Client: The site on this Desulfuromonas 8-oxo-dGTP diphosphatase mixes greasy and aromatic side chains with acidic ones. How does a 90-residue minibinder cover the former while satisfying the latter?

The target sequence: MYPLLVVAGLVFHHNKLLITQRPPGKKHAGYWEFPGGKLEKDESPVNALVRELCEEIDLEVTQCEIFDVVYHRYDEQPVLLMVYRCQSDTSRVRHLEVSDHAWIDVEELHNYSMLPADDELIEQVIKKNAPQ

The starting binder: MKAARDDDDEDADVDDEIEDAIYELLRSGSAADLGSLHNLLMRLANEADDEEAKAEFMEVIDAVMQKLDRTQEDQDRRRRHRRDRDRFDR

Modelled complex:
Amino acid sequence: MYPLLVVAGLVFHHNKLLITQRPPGKKHAGYWEFPGGKLEKDESPVNALVRELCEEIDLEVTQCEIFDVVYHRYDEQPVLLMVYRCQSDTSRVRHLEVSDHAWIDVEELHNYSMLPADDELIEQVIKKNAPQ
Amino acid sequence: MKAARDDDDEDADVDDEIEDAIYELLRSGSAADLGSLHNLLMRLANEADDEEAKAEFMEVIDAVMQKLDRTQEDQDRRRRHRRDRDRFDR
């Protein structure tokens, strides 16, 4: 089966990480996730991330750089998740396609019911972005 | 123009490195899925008209290959034990 190409953003404002809550009517509604979505035809990964952040929460980001890749089979669909670390000049988030948001310290990720993701990814996010 | 002019048959050494990467992915995942992933990413990079888009896909390919190399090194150090079986119980 052809892999699905998905981007997600580790979006930081100052030293706080953005997470968003999935809206009603979607699979796993109420779980928290890093915002993002699928690549469209002829779309680059960074452009896809920028578009998805605009559509979901009306947030602009800069300095997007590849942080990690995760390749997993979710149900019967193989997925390549491309994770980018980005910056935002504002913490203002509009809830266009999400139920809620939070700006958290990365250590607080364990306090949220996160959408199933690679446990190694979450540990790397905490390890590489926690204050020294 | 790059997509129309690239001679993808130029380097047999590149093809051998790709086969080696696919073999290492077989130890940790499905060969069909991994071969499809690499071919897709290479096609997207080669078909990109924008140099920035091409660079983005090449960075993704590099990240995939680096992660595969790390996984092989960890498995070579830790093979031969029940810990590999405990991974399948998640």
């Amino acid at each position: 089966m052809y892999p699905l190409l998905v981007v997600a953003g580790l979006v930081f404002h100052h030293n706080k990480l953005l997470i968003t809550q999935r809206p009603p009517g979607k699979k796993h509604a109420g779980y928290w996730e890093f915002p993002g979505g699928k690549l469209e035809k002829d779309e680059s990964p960074v452009n896809a991330l920028v578009r998805e952040l605009c559509e979901e929460i009306d947030l602009e980001v800069t300095q997007c750089e590849i942080f990690d890749v995760v390749y997993h089979r979710y149900d019967e669909q193989p997925v390549l998740l491309m994770v980018y670390r980005c910056q935002s000049d504002t913490s203002r988030v509009r809830h266009l396609e999400v139920s809620d948001h939070a700006w958290i310290d990365v250590e607080e990720l364990h306090n949220y019911s996160m959408l199933p993701a690679d446990d190694e990814l979450i540990e790397q996010v905490i390890k590489k972005n926690a204050p020294q | 123009m790059k997509a129309a002019r690239d001679d993808d048959d130029e380097d047999a050494d590149v093809d051998d490195e790709i086969e080696d990467a696919i073999y290492e992915l077989l130890r940790s995942g499905s060969a069909a899925d991994l071969g499809s992933l690499h071919n897709l990413l290479m096609r997207l990079a080669n078909e990109a008209d924008d140099e920035e888009a091409k660079a983005e896909f090449m960075e993704v390919i590099d990240a995939v290959m680096q992660k595969l190399d790390r996984t092989q090194e960890d498995q070579d150090r830790r093979r031969r034990h029940r810990r590999d079986r405990d991974r399948f119980d998640r």

Consultant: We can compare each round of binder swaps with the incumbent, the best design so far. Every complex here is modeled and every outcome predicted, not measured.

Client: R5E and R82G change a first-helix arginine and a loop arginine, neither in steady contact with the target. Would they impair recognition?

Consultant: No, predicted recognition improves, and both are kept. The pose shifts, but neither new residue makes steady contact, so the interface offers no clear explanation.

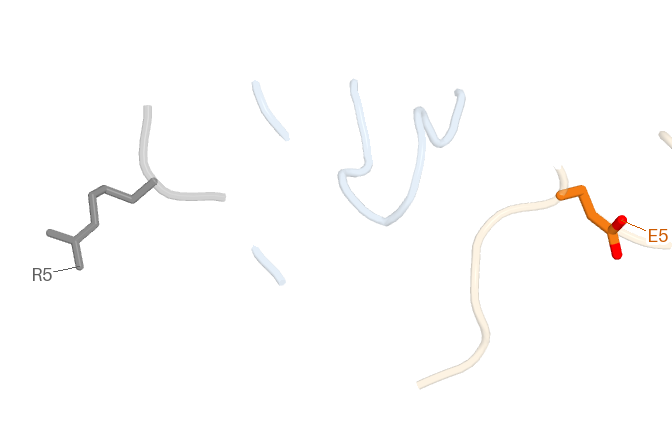
R5E, with the old binder laid onto the new pose and no target residue nearby; close-ups show old side chains gray, new ones orange and target residues blue. Throughout, dashed lines are the polar contacts of just the one model drawn; only those that persist from model to model count as bonds in the text.

Client: Next, D33F and L37G in the second helix. Asp33 lies against target Tyr71 and forms a salt bridge with Arg73; Leu37 rests on target Tyr71 and Leu80. More or less avid binding?

Consultant: Apparently neither; predicted binding is level, so the incumbent stays. In a shifted pose, Phe33 covers target Pro3, Tyr71, Pro78 and Leu80, while Gly37 only grazes the surface. The ring may replace packing the leucine supplied.

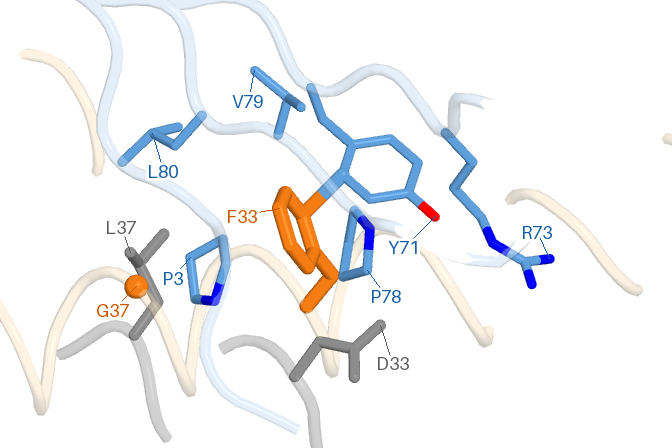
D33F and L37G beside target Pro3, Tyr71, Arg73, Pro78 and Leu80.

Client: D33I replaces that same aspartate, and A63I a third-helix alanine resting on target Val69. An improvement?

Consultant: No, a predicted step backward. The pose differs, with Ile33 on target Tyr71 and Ile63 on Ile66 and Val69. Branched bulk may fit poorly at either position.

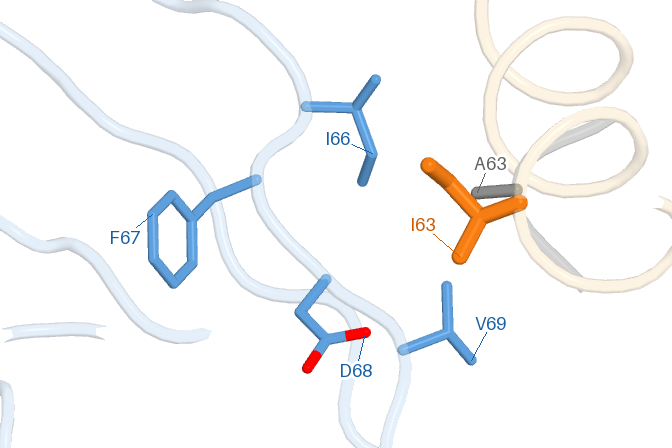
A63I near target Ile66, Asp68 and Val69.

Client: Third-helix Lys67 pairs with target Asp68 and hydrogen-bonds to the Val69 backbone. Is K67R a gain, a loss or neutral?

Consultant: A predicted loss. Arg67 bridges target Asp68 and Glu120, and in the shifted pose binder Arg70 reaches Asp68 and binder Glu10 meets target Lys27. But the backbone hydrogen bond disappears, perhaps outweighing those additions.

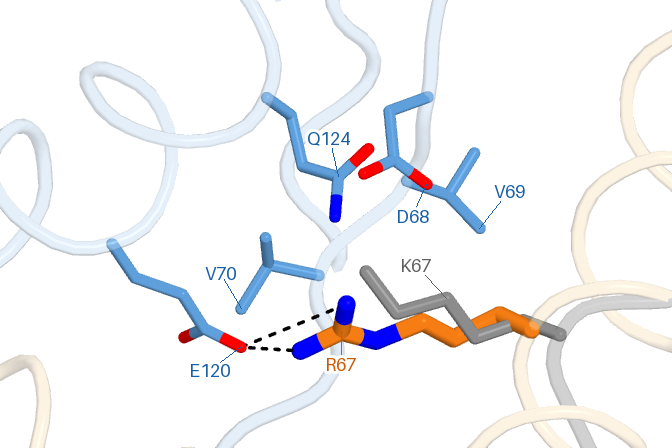
K67R with target Asp68, Val69 and Glu120.

Client: L37E replaces the leucine on target Tyr71 and Leu80, and E59V a third-helix glutamate brushing target Ile66. Is association less stable?

Consultant: Yes, far less in prediction, with no reliable pose. Burying a carboxylate against a greasy patch is a plausible cost, though the valine could contribute.

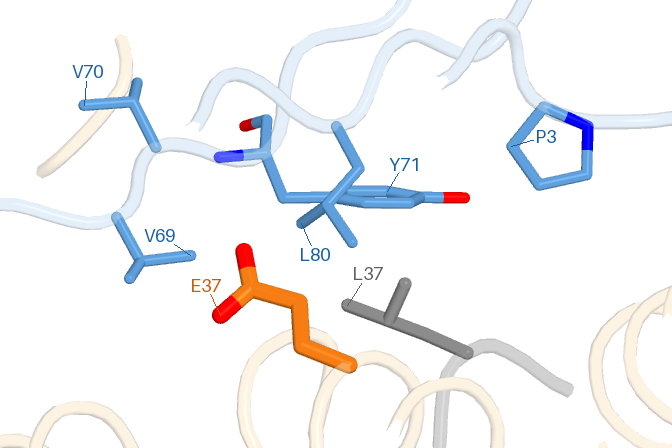
L37E near target Pro3, Tyr71 and Leu80.

Client: E59K alone reverses the charge beside target Ile66. Would that impair recognition?

Consultant: Yes, predicted recognition suffers. Lys59 also just brushes Ile66, so the contacts don't explain it.

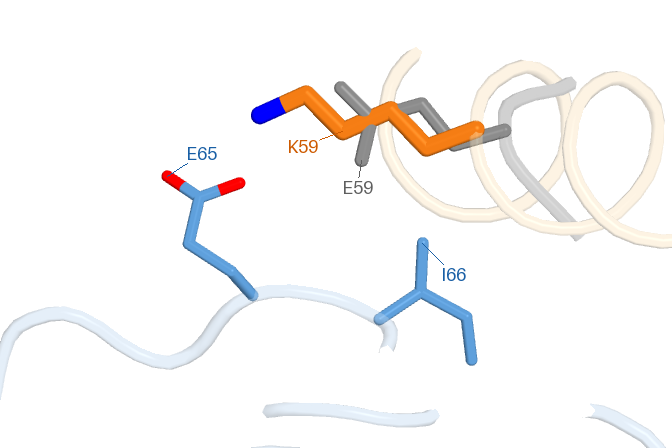
E59K beside target Glu65 and Ile66.

Client: D33G and L37S shrink the residues lying against target Tyr71, Arg73 and Leu80. More or less avid?

Consultant: More avid, the prediction suggests, and both join the incumbent. Gly33 skims target Tyr71, Ser37 sits on Leu80, and binder Arg70 gains a salt bridge to target Asp68 as the pose shifts. Smaller side chains may let the helix settle better, but neither swap can claim the credit alone.

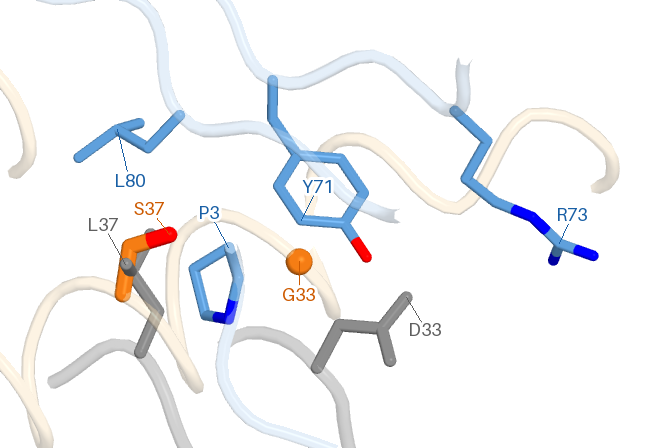
D33G and L37S facing target Pro3, Tyr71, Arg73 and Leu80.

Client: Third-helix Glu56 hydrogen-bonds to target Ser44 and the Val46 backbone, and leans on Val46. Is E56N an improvement?

Consultant: No, it is a predicted setback. Asn56 still touches both residues, but without the hydrogen bonds. Binder Val60 picks up target Pro45, while binder Arg70 loses target Asp68. The glutamate's carboxylate probably suits these donors better than a neutral amide does.

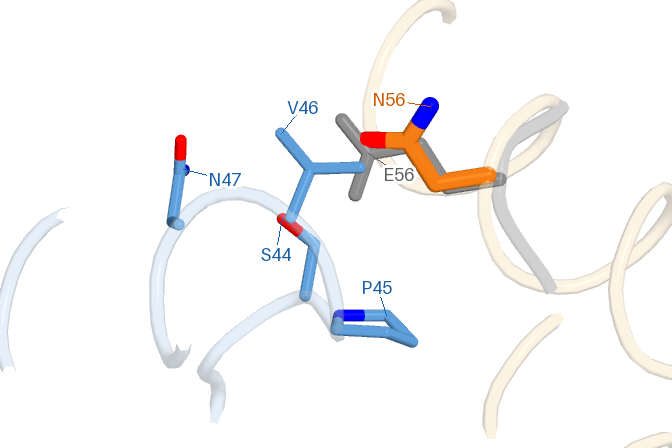
E56N by target Ser44, Pro45, Val46 and Asn47.

Client: Second-helix Ser30 scarcely reaches target Tyr71. How would you label S30K?

Consultant: A predicted gain, and it is carried forward. Lys30 lightly touches target Glu120. Attraction between opposite charges may help, although no salt bridge appears.

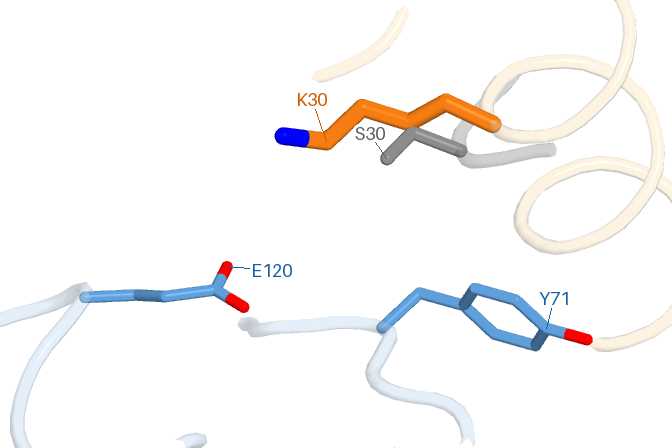
S30K with target Tyr71 and Glu120.

Client: Leu40, in the same helix, nestles against target Tyr2 and Leu5. Does L40H destabilize the association?

Consultant: No, computed stability is about the same, and the incumbent stands. His40 keeps both partners, and binder Leu41 gains target Leu5. A ring can apparently cover this patch too.

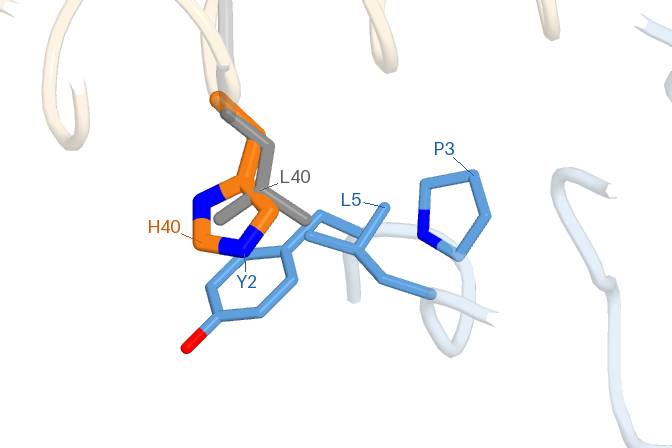
L40H against target Tyr2, Pro3 and Leu5.

Client: D9A is in a loop and M65L in the third helix; neither original residue steadily touches the target. Would they impair recognition?

Consultant: No, predicted recognition holds steady, and neither is kept. The replacements also lack steady contacts, which probably explains the indifference.

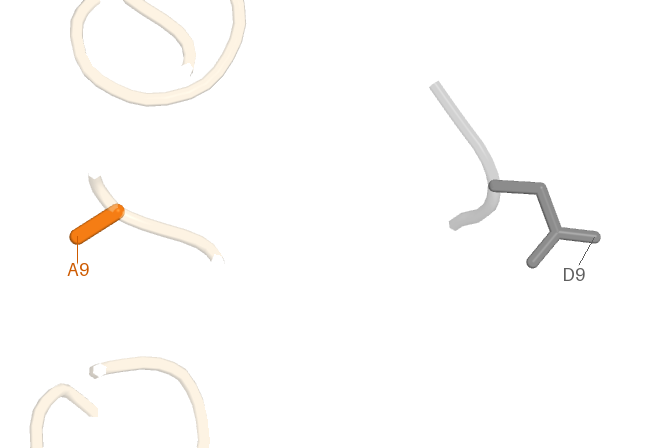
D9A, with the old binder laid onto the new pose and no target residue nearby.

Client: Second-helix Ser36 grazes target Met1, Tyr2 and Pro3. After S36V, is binding more or less avid?

Consultant: Much less avid, by prediction, with no trustworthy pose. Valine's branch may crowd the target's N-terminus, so a light contact need not mean spare room.

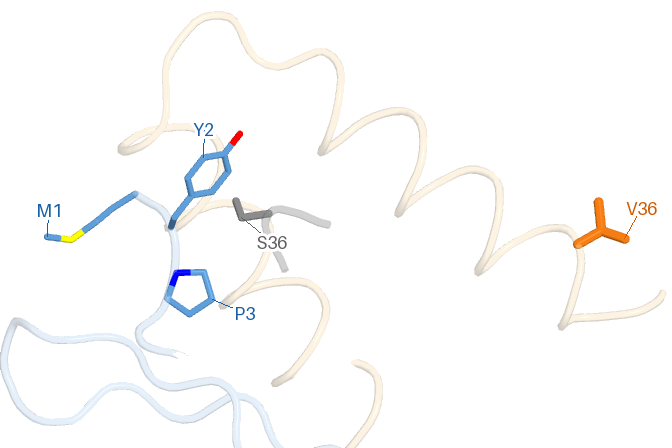
S36V laid onto the earlier design's pose, beside target Met1, Tyr2 and Pro3.

Client: E19A changes a second-helix residue without steady target contact. K67R comes with it, replacing the lysine that holds target Asp68 and Val69. An improvement?

Consultant: No, it is predicted to be on par, so the incumbent stays. Ala19 makes no steady contact. Arg67 bridges target Asp68 and Glu120, this time retaining the Val69 backbone bond. Binder Lys30 gains target Tyr71, while binder Phe57 loses target Ser44. The retained bond may explain why arginine is tolerated now, though the surrounding sequence also differs.

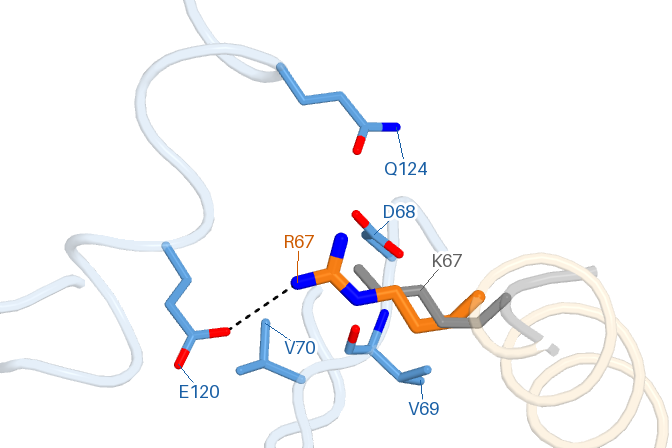
K67R among target Asp68, Val69 and Glu120.

Client: A63S changes an alanine brushing target Ile66 and Val69, and R85E a loop arginine with no steady partner. Gain, loss or neutral?

Consultant: A large predicted loss, without a dependable pose. A hydroxyl may suit that greasy spot poorly, or the new acid may repel the target's acids; the pairing leaves this unresolved.

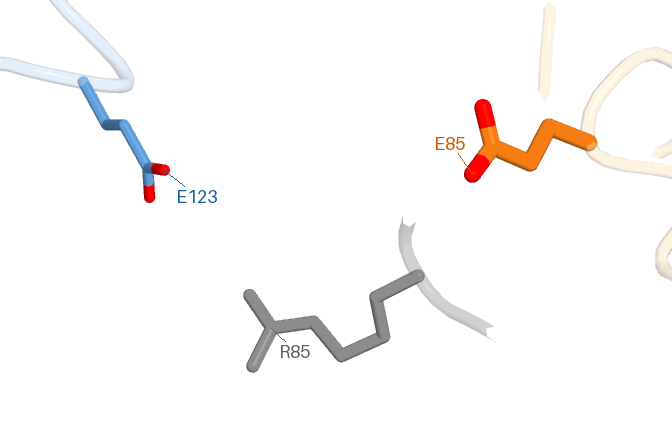
R85E laid onto the earlier design's pose, near target Glu123.

Client: E56Q replaces the glutamate bonded to target Ser44 and Val46 with an amide of equal length. Is association less stable?

Consultant: Yes, the predicted drop is large. The pose shifts, and Gln56 has no steady contact. Since asparagine also fares worse, length alone seems insufficient; the charged acceptor probably matters.

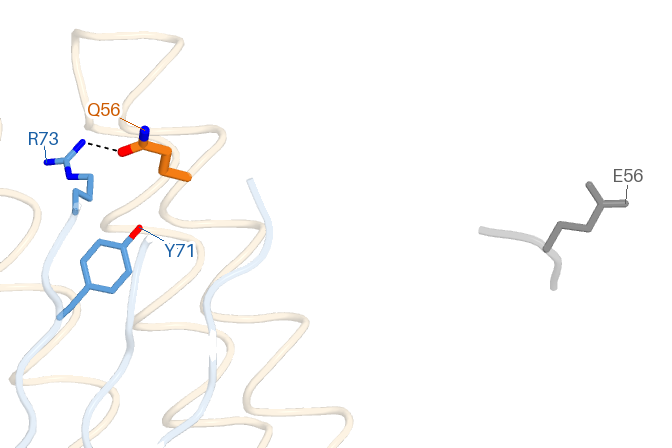
E56Q, with the old binder laid onto the new pose, near target Tyr71 and Arg73.

Client: R85Y alone replaces that unpartnered loop arginine. Would it impair recognition?

Consultant: No, predicted recognition is unchanged, and the swap is not kept. Tyr85 finds no steady partner either. Positive charge seems dispensable there, though an acid could still be harmful.

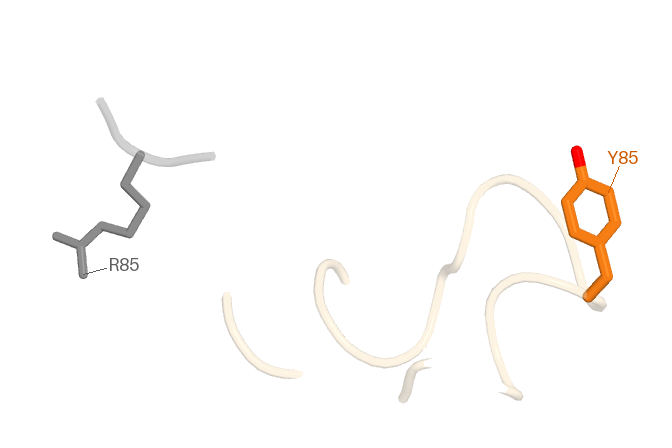
R85Y, with the old binder laid onto the new pose and no target residue nearby.

Client: G33I enlarges the glycine skimming target Tyr71, and F57V shrinks a third-helix ring resting on target Leu39, Ser44 and Pro45. More or less avid?

Consultant: Far less avid in prediction, and no credible pose emerges. Isoleucine may crowd the second helix's approach, valine may leave a gap, or both.

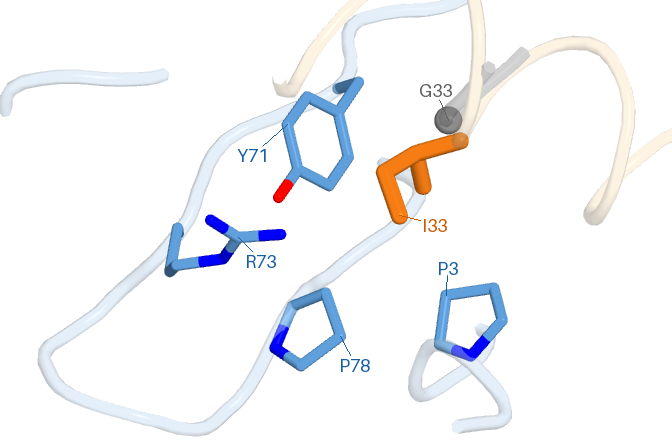
G33I near target Pro3, Tyr71, Arg73 and Pro78.

Client: Which design comes out best overall?

Consultant: The one carrying R5E, S30K, D33G, L37S and R82G. Its predicted binding is far better than the starting binder's, with a confidently modeled interface.

Its sequence: MKAAEDDDDEDADVDDEIEDAIYELLRSGKAAGLGSSHNLLMRLANEADDEEAKAEFMEVIDAVMQKLDRTQEDQDRRRRHGRDRDRFDR

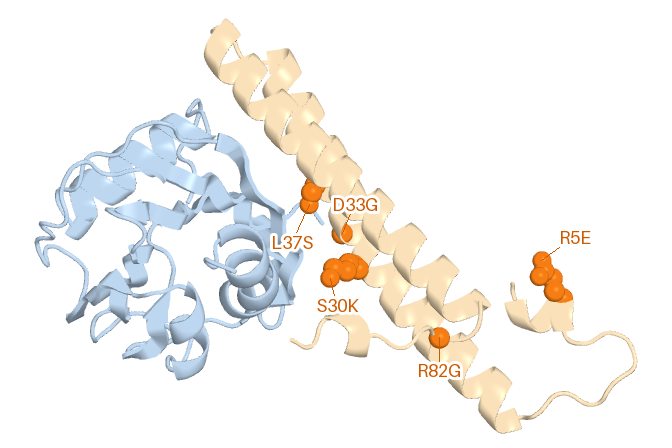
The final complex, with the target pale blue, the binder pale orange and side chains that differ from the start as orange spheres.

Client: So what does this target want from a binder?

Consultant: The predictions favor polar anchors around a greasy center. On the binder's third helix, that means a carboxylate at 56 for target Ser44 and the Val46 backbone, lysine at 67 for Asp68 and the Val69 backbone, and Arg70 beside Asp68. Between them, binder Phe57 covers target Leu39 and Pro45, Val60 meets Met82, and Val64 meets Val69, though none of these is tested alone.

On the second helix, they favor lysine at 30, a small residue at 36, and glycine at 33 paired with serine at 37 over target Leu80. Binder Leu34 covers target Tyr71, Arg43 hydrogen-bonds to Tyr2, and either leucine or histidine at 40 fits against Tyr2 and Leu5.

They argue against amides at 56, valine at 36 and lysine at 59, while arginine at 67 offers no advantage. Isoleucine at 33, acids at 37 or 85, valine at 57 or 59, and replacements for Ala63 also warrant caution, though each appears only in a paired swap.